# Tuning a minibinder against a VRR-NUC domain protein

The starting design was a 64-residue minibinder that laid two helices against a VRR-NUC domain-containing protein from a Candidatus Kaiserbacteria bacterium. Every structure and binding outcome below was computed, and none was measured.

Target sequence: MHRAARRDKNEAEIIEALRRHGYSVDQVDSDGTPDLLVGFAGINLLMEVKSKSGKLTKPQVKWHEHWGGQKAIIRSVDEALNVAEGYFNA

Starting binder: MKALVNGKISDDPEELIAFFRRVLDRLRRLLAAAEADPRATRRERTALRRNIRRVEAIIERLEQ

Backbone model:
């Protein structure tokens, strides 16, 4: 419960920051898939939100092994913003 | 260019321009709010300005 509540706060903070910076963000609620769908300028990016020391679960490892689209693992607001900037302004 | 517009894939320049103008309007409102908010960061305002220029460039290309 405590760990789940902390993850929810981190994810919510990242969602808010991305939206304030002008990106579209929705949550994805599917087993093993990344948590966030982020969009801008015709491009979609999946972001997996992990805590500082968090590791991918077995379903997440499996998903990342076969997913051929754009994806990222991020652990902070700054990292989410850095990844978004790199993808949408490349 | 093709994109989803109102749930359909479109390559019609007029539909795409209208869609991106709505995106642009939203970004301009976000920038105005960030400029009025003392808690907004310089990074936030810079990102919004960059994102606005990106959408403006897309619209300009479509108008050619």
């Amino acid at each position: 419960m405590h760990r789940a509540a902390r993850r929810d706060k981190n994810e919510a903070e990242i969602i808010e920051a991305l939206r304030r910076h002008g990106y579209s963000v929705d949550q994805v609620d599917s087993d093993g898939t990344p948590d966030l769908l982020v969009g801008f300028a015709g491009i979609n990016l999946l972001m997996e939100v992990k805590s500082k020391s968090g590791k991918l679960t077995k379903p997440q490892v499996k998903w990342h092994e076969h997913w051929g689209g754009q994806k990222a693992i991020i652990r902070s607001v700054d990292e989410a913003l850095n990844v978004a900037e790199g993808y949408f302004n490349a | 260019m093709k994109a989803l517009v109102n749930g359909k894939i479109s390559d019609d320049p007029e539909e795409l321009i209208a869609f991106f103008r709505r995106v642009l309007d939203r970004l301009r409102r976000l920038l105005a709010a960030a400029e009025a908010d003392p808690r907004a960061t310089r990074r936030e305002r810079t990102a919004l300005r960059r994102n606005i220029r990106r959408v403006e460039a897309i619209i300009e290309r479509l108008e050619q």

The binder's second helix supplied most of the contacts. Its R43 and R50 faced an acidic patch formed by the target's D78 and E85, while its E44, A47, L48 and N51 surrounded target H21. Farther along, binder R54, V55 and I58 covered the target's F40 and A41, with help from F20 and L27 on the first helix.

Each mutant was built on the best design so far, the baseline, and compared with it. A mutant's swaps were carried forward only if it became the new baseline.

## Around target H21 and F40

The first mutant changed L to S at position 27 and L to I at position 48. Binder L27 had rested against target G22 and F40, and L48 against target H21. It underperformed in silico, and no reliable bound arrangement emerged. Serine offers little nonpolar surface and isoleucine branches close to the backbone, so either could have disturbed the fit.

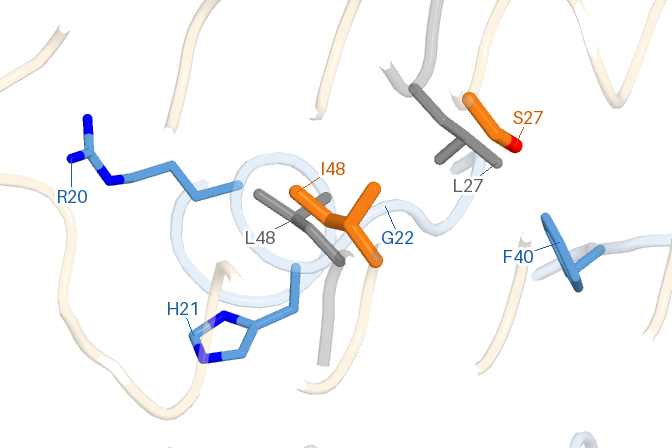
Binder swaps L27S and L48I near target R20, H21, G22 and F40, with old side chains gray, new ones orange and target residues blue. These views use one predicted model apiece and draw its polar contacts as dashes; some don't hold up in repeat predictions, and the text doesn't count them.

Next came R to M at position 54 and V to L at position 55, where both old residues touched target F40. The pair was predicted to be neutral, so the baseline stayed. Both replacements kept that contact, and M54 also reached target F88 and N89, but binder I58 lost target A41. The gains and the loss may have cancelled.

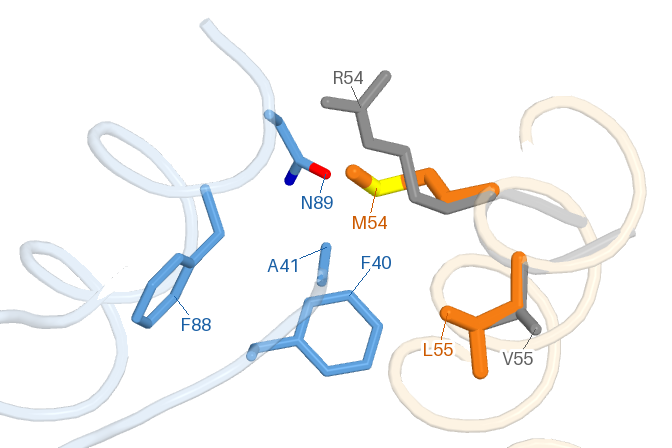
Binder swaps R54M and V55L beside target F40, A41, F88 and N89.

## The acidic patch and its surroundings

Binder R43 formed salt bridges with target D78 and E85, leaned on L81 and hydrogen-bonded to N82. Binder N51 hydrogen-bonded to the backbone of target H21 and touched F40. With R to N at position 43 and N to V at position 51, the modelled interaction got much weaker. The binder could not be placed with confidence, plausibly because asparagine lacks arginine's charge and reach, and valine's side chain cannot hydrogen-bond.

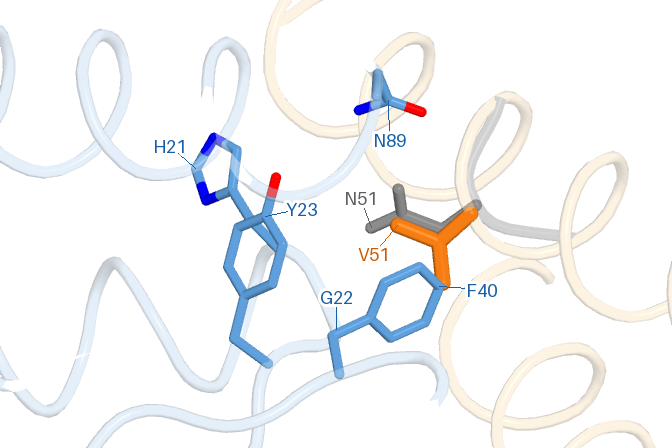
Binder swap N51V, overlaid on the earlier pose, with target H21, G22, Y23, F40 and N89.

Another mutant paired L to Y at position 30, which only grazed target R19 and G22, with R to K at position 43, in the acidic patch. The predicted effect was strongly negative, and the docking became uncertain. Lysine keeps the charge but cannot spread hydrogen bonds as widely as arginine's guanidinium group. The bulky tyrosine could also have been responsible.

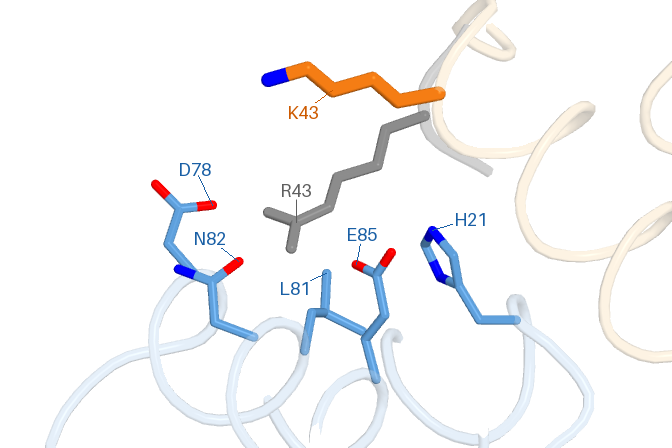
Binder swap R43K among target H21, D78, L81, N82 and E85.

Changing F to P at position 20, which touched target A41, and R to W at position 43, the partner of both acids, was predicted to be highly deleterious. No dependable complex resulted. Proline tends to break a helix and tryptophan cannot form salt bridges, so both were plausible causes.

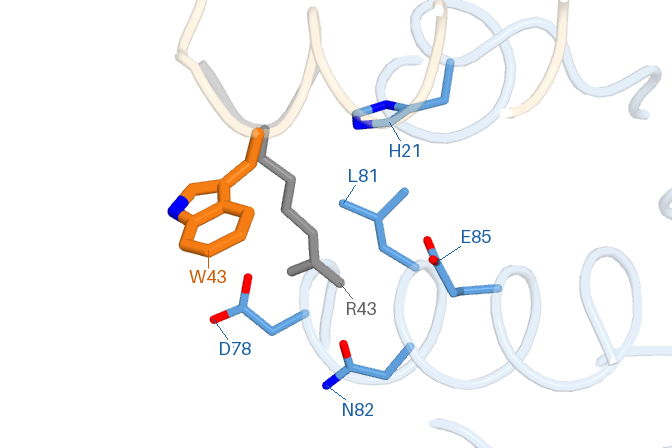
Binder swap R43W facing target H21, D78, L81, N82 and E85.

## Target R20, H21 and the neighboring surface

The next mutant carried A to L at position 3 and E to D at position 44. Binder A3 had no consistent target contact, while E44 lay against target R20 and H21 and formed a salt bridge with R20. This mutant outperformed the start by a wide margin in silico and became the baseline.

D44 hydrogen-bonded to target H21 while still lying against it. Binder N51 gained a hydrogen bond and close contact with target Y23, although neither D44 nor binder D37 now paired with target R20. The shorter acid may have let the helix settle more closely around H21. L3 made no steady contact at this stage, but a contribution from it could not be excluded.

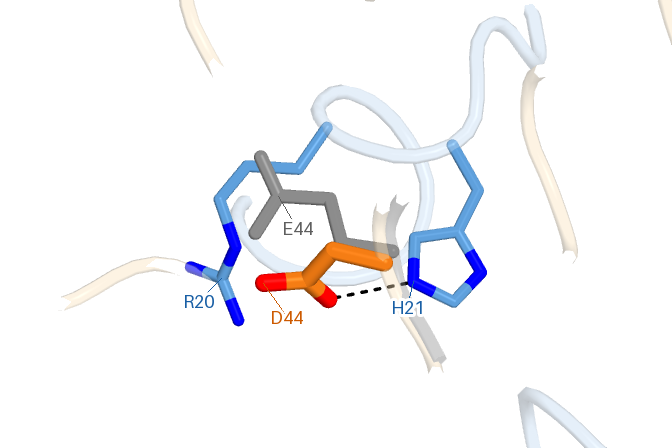
Binder swap E44D next to target R20 and H21.

Three swaps followed: V to K at position 23, R to K at position 54 and I to L at position 58. Binder V23 had no lasting target contact, R54 touched target F40 and hydrogen-bonded to the F88 backbone, and I58 touched target A41. The combination was predicted to be harmless but no improvement, and was not kept. K54 preserved its predecessor's contacts and added target A41, L58 still met A41, and K23 stayed unengaged, so the interface was largely the same.

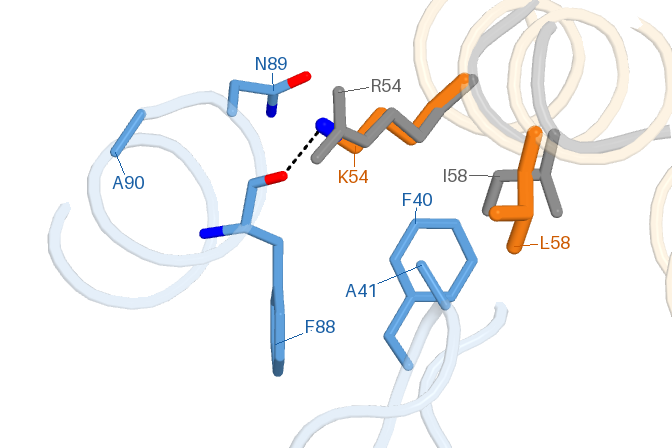
Binder swaps R54K and I58L with target F40, A41, F88, N89 and A90.

A triple aromatic mutant had R to Y at position 43, R to Y at position 50 and N to W at position 51. Binder R43 had engaged both target acids, R50 had paired with target E85 and touched N89, and N51 had bonded to target H21 and Y23 beside F40. It underperformed badly in silico and had no trustworthy pose. Large neutral rings probably could not substitute for this polar network.

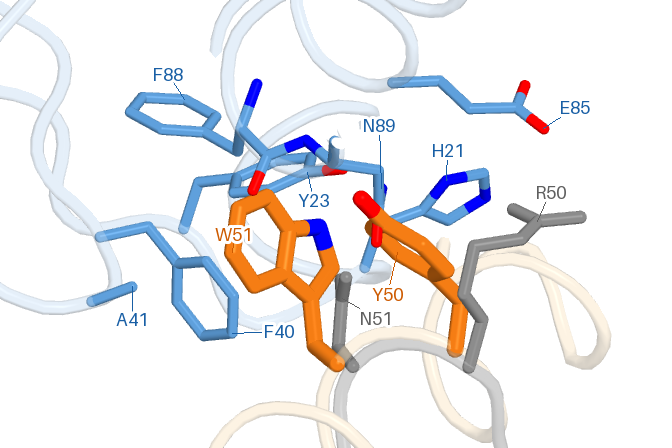
Binder swaps R50Y and N51W, overlaid on the earlier pose, with target H21, Y23, F40, A41, E85, F88 and N89.

## The binder's helices and the target's G22 loop

Neither binder R21 nor E63 touched the target consistently. For R to Q at position 21 with E to R at position 63, the predicted effect was essentially nil, and the baseline stood. The new residues also stayed clear of the target, which probably explained the tolerance.

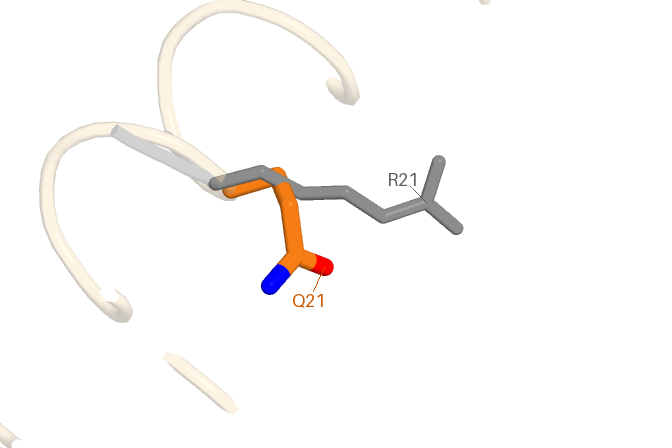
Binder swap R21Q, with no target residue close enough to draw.

The two leucines were then changed again, L to F at position 27, against target G22 and F40, and L to K at position 48, against target H21. These swaps were predicted to be very harmful, leaving the binder without a well-defined placement. Phenylalanine may have been too large, or lysine's charge too costly to bury.

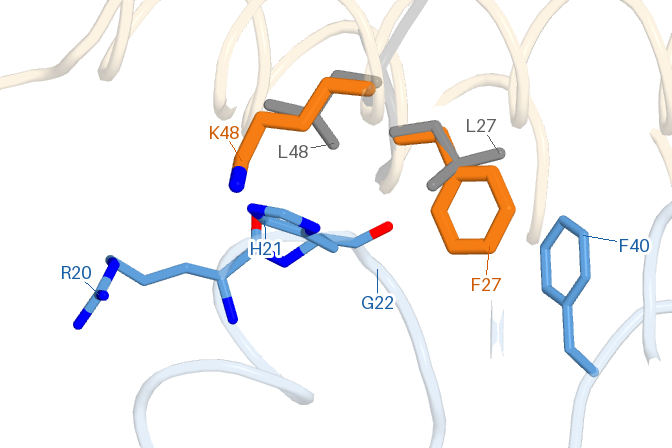
Binder swaps L27F and L48K, overlaid on the earlier pose, near target R20, H21, G22 and F40.

Binder R26 just brushed target G22, and D44 hydrogen-bonded to target H21. After R to E at position 26 and D to E at position 44, the modelled interaction got weaker. E26 made no steady contact. E44 recovered the salt bridge with target R20 but lacked the bond to H21, and binder N51 lost its bond to target Y23. This suggested that those hydrogen bonds mattered more than the salt bridge, though the charge reversal at 26 could have contributed.

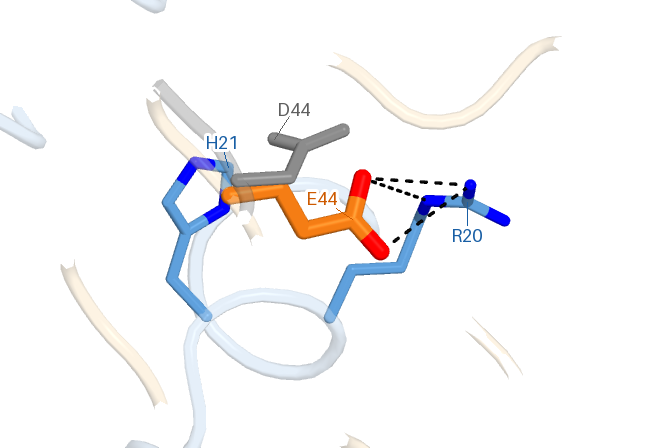
Binder swap D44E beside target R20 and H21.

L to M at position 27, which contacted target G22 and F40, came with R to H at position 50, which contacted target E85 and N89. The predicted effect was negative. M27 retained only F40, while H50 hydrogen-bonded to N89 but gave up the E85 salt bridge. Histidine is shorter and mostly uncharged, so it was likely a poorer partner for the acid, although both positions lost a contact.

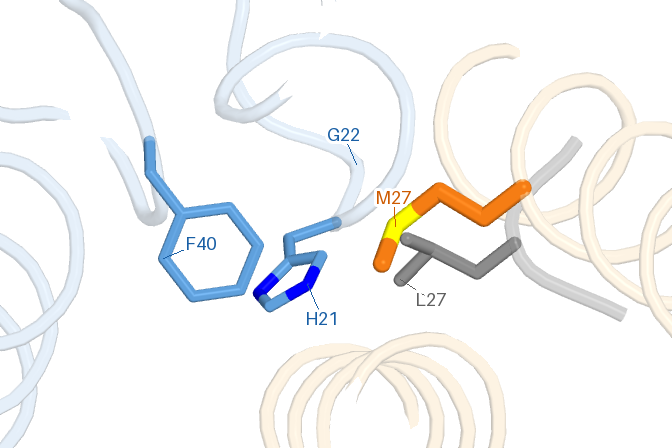
Binder swap L27M near target H21, G22 and F40.

L to M at position 27, over target G22 and F40, was also combined with D to S at position 44, the partner of target H21. This mutant was predicted to be severely deleterious, and its binding mode was unresolved. Since M27 had allowed a defined complex in the previous mutant, suspicion fell on the loss of the aspartate, though that swap was never tested alone.

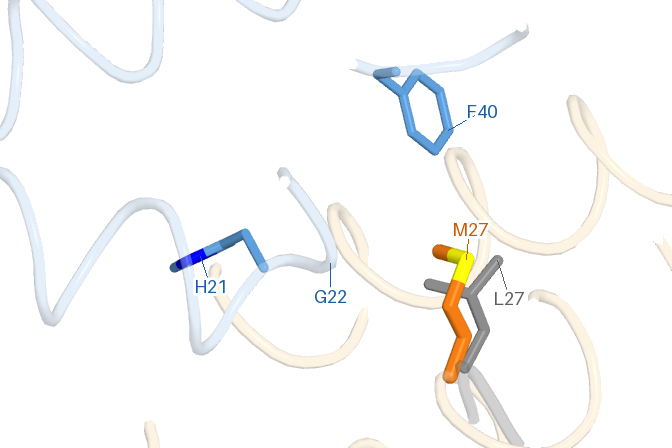
Binder swap L27M with target H21, G22 and F40.

## Across the acidic patch and target F40

One mutant changed L to F at position 30, R to L at position 43 and V to T at position 55. Binder L30 had skimmed target R19, R20 and G22, R43 had held the acidic patch, and V55 had touched target F40. The modelled interaction got far weaker, with no convincing pose. Leucine offered the acids no charge, and threonine put a hydroxyl beside an aromatic ring, but the three effects could not be separated.

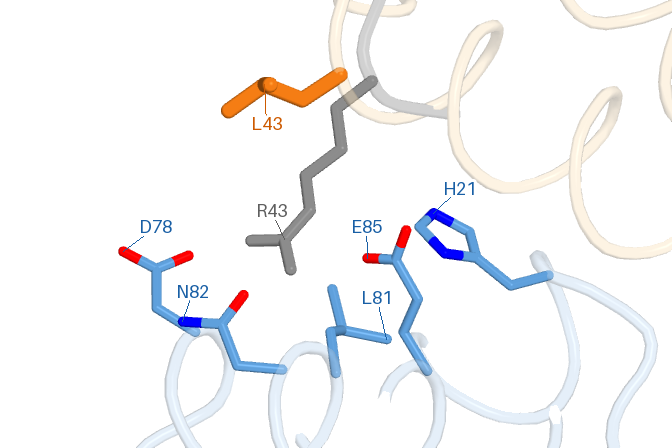
Binder swap R43L among target H21, D78, L81, N82 and E85.

The following mutant combined S to T at position 10, V to K at position 23 and R to K at position 54. Of the old residues, only R54 steadily engaged the target, at F40 and the F88 backbone. The set was predicted to be beneficial and became the baseline. K54 touched target F40 and A41 without the backbone bond, while T10 and K23 made no regular contact. The contacts did not explain the gain, and both lysines had already appeared in a neutral mutant.

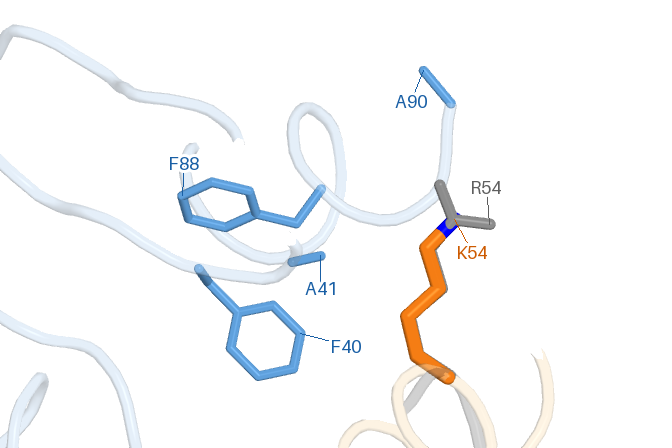
Binder swap R54K beside target F40, A41, F88 and A90.

R to H at position 43 and N to R at position 51 replaced the binder's link to target D78 and E85 and its link to target H21 and Y23. The mutant underperformed heavily in silico and could not be docked reliably. Histidine probably could not span the acids, and arginine may have been too long for asparagine's niche.

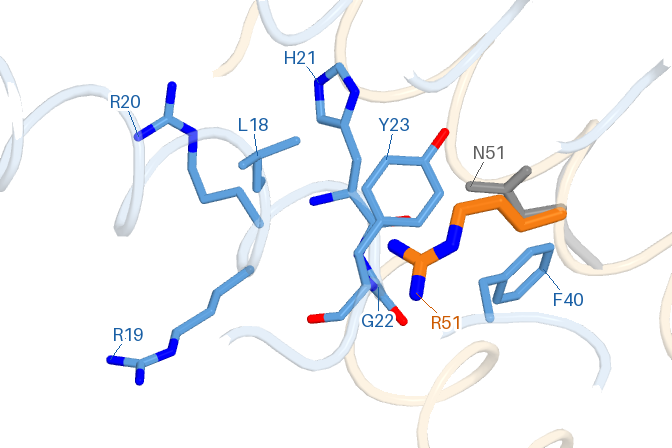
Binder swap N51R, overlaid on the earlier pose, with target L18, R19, R20, H21, G22, Y23 and F40.

## The target's F40 and H21 surfaces

Binder L4 had no stable target contact, whereas K54 lay on target F40 and A41. Changing L to T at position 4 and K to I at position 54 was predicted to be helpful, and both swaps entered the baseline. I54 touched target F40 and N89, binder R50 let go of N89, and T4 remained unengaged. A compact hydrophobic side chain plausibly suited the F40 ring, though T4 might have acted through the binder's fold.

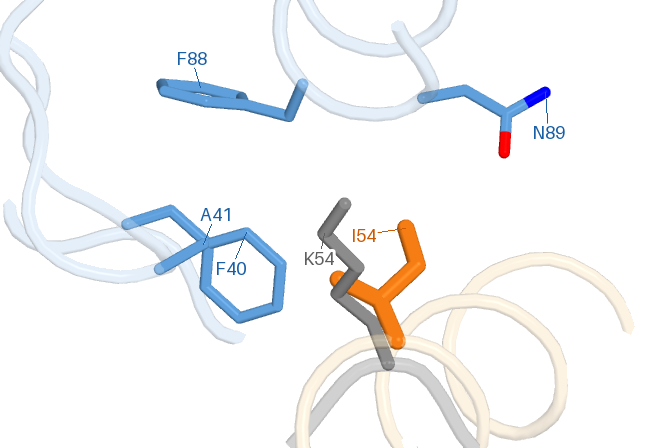
Binder swap K54I with target F40, A41, F88 and N89.

Next were L to I at position 48, against target H21, and I to M at position 54, against target F40 and N89. The predicted effect was sharply negative. Both new residues kept those contacts, M54 added target F88, and binder R50 regained target N89. However, binder L27 lost target G22, and D44 no longer lay snugly against target H21. Because M54 had been tolerated earlier, branched I48 was the likelier source of this shift, though that remained unproven.

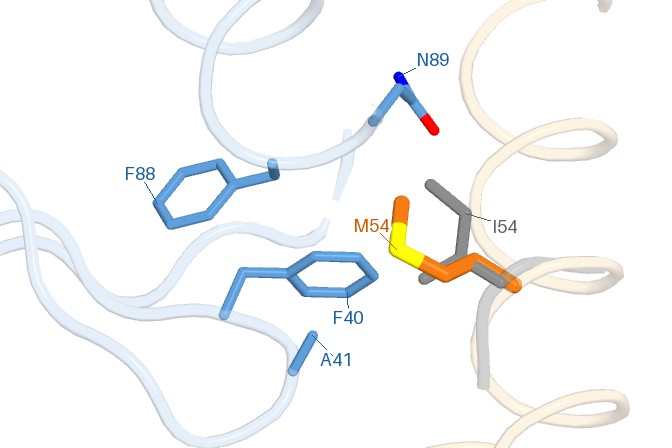
Binder swap I54M near target F40, A41, F88 and N89.

In this baseline, binder D44 both bonded to target H21 and formed a salt bridge with R20, and V55 touched target F40. A mutant with D to E at position 44 and V to I at position 55 underperformed in silico. I55 added target A41, but E44 only rested against R20 and H21, and binder N51 again lost its bond to target Y23. The repeat suggested that glutamate's extra carbon disturbed the nearby hydrogen bonds.

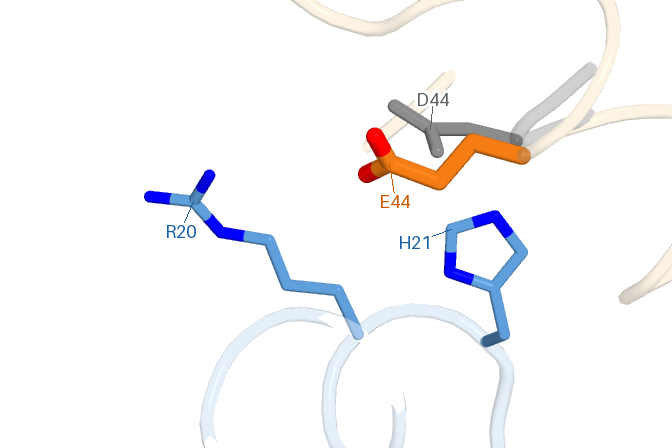
Binder swap D44E against target R20 and H21.

## What this target wants from a binder

The best design overall was the baseline carrying L3, T4, T10, K23, D44 and I54. It far outperformed the start in silico, with a confidently modelled interface in which binder L3 and F20 also touched target G42.

Final binder: MKLTVNGKITDDPEELIAFFRRKLDRLRRLLAAAEADPRATRRDRTALRRNIRIVEAIIERLEQ

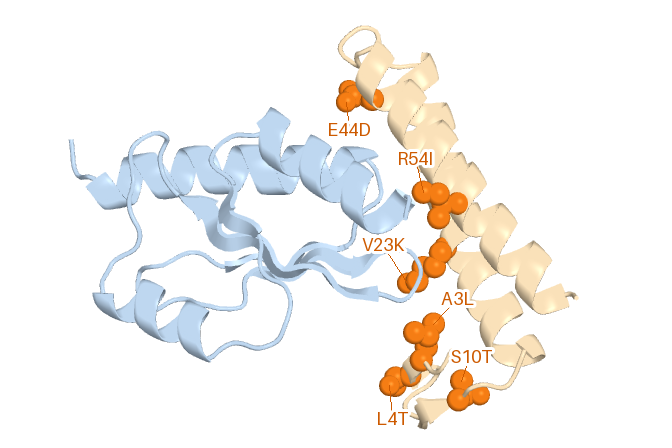
The whole final complex, with the target pale blue, the binder pale orange and side chains that differ from the start as orange spheres.

The predictions favored arginines at binder positions 43 and 50, facing the target's acidic patch. Every mutant lacking R43 fared much worse, even with lysine there, although each carried other swaps too. Around target R20, H21 and Y23, they favored short polar side chains, D44 and N51, with A47 and L48 resting against the histidine.

Over target G22, F40 and A41, the models favored nonpolar cover from binder F20, L27, I54, V55 and I58, with position 54 accepting several side chains. They argued against lengthening or removing the acid at 44, replacing N51 or the leucines at 27 and 48, and substituting aromatic rings for the polar network. Extra contacts near target F40 did not improve the prediction when the fit around H21 suffered.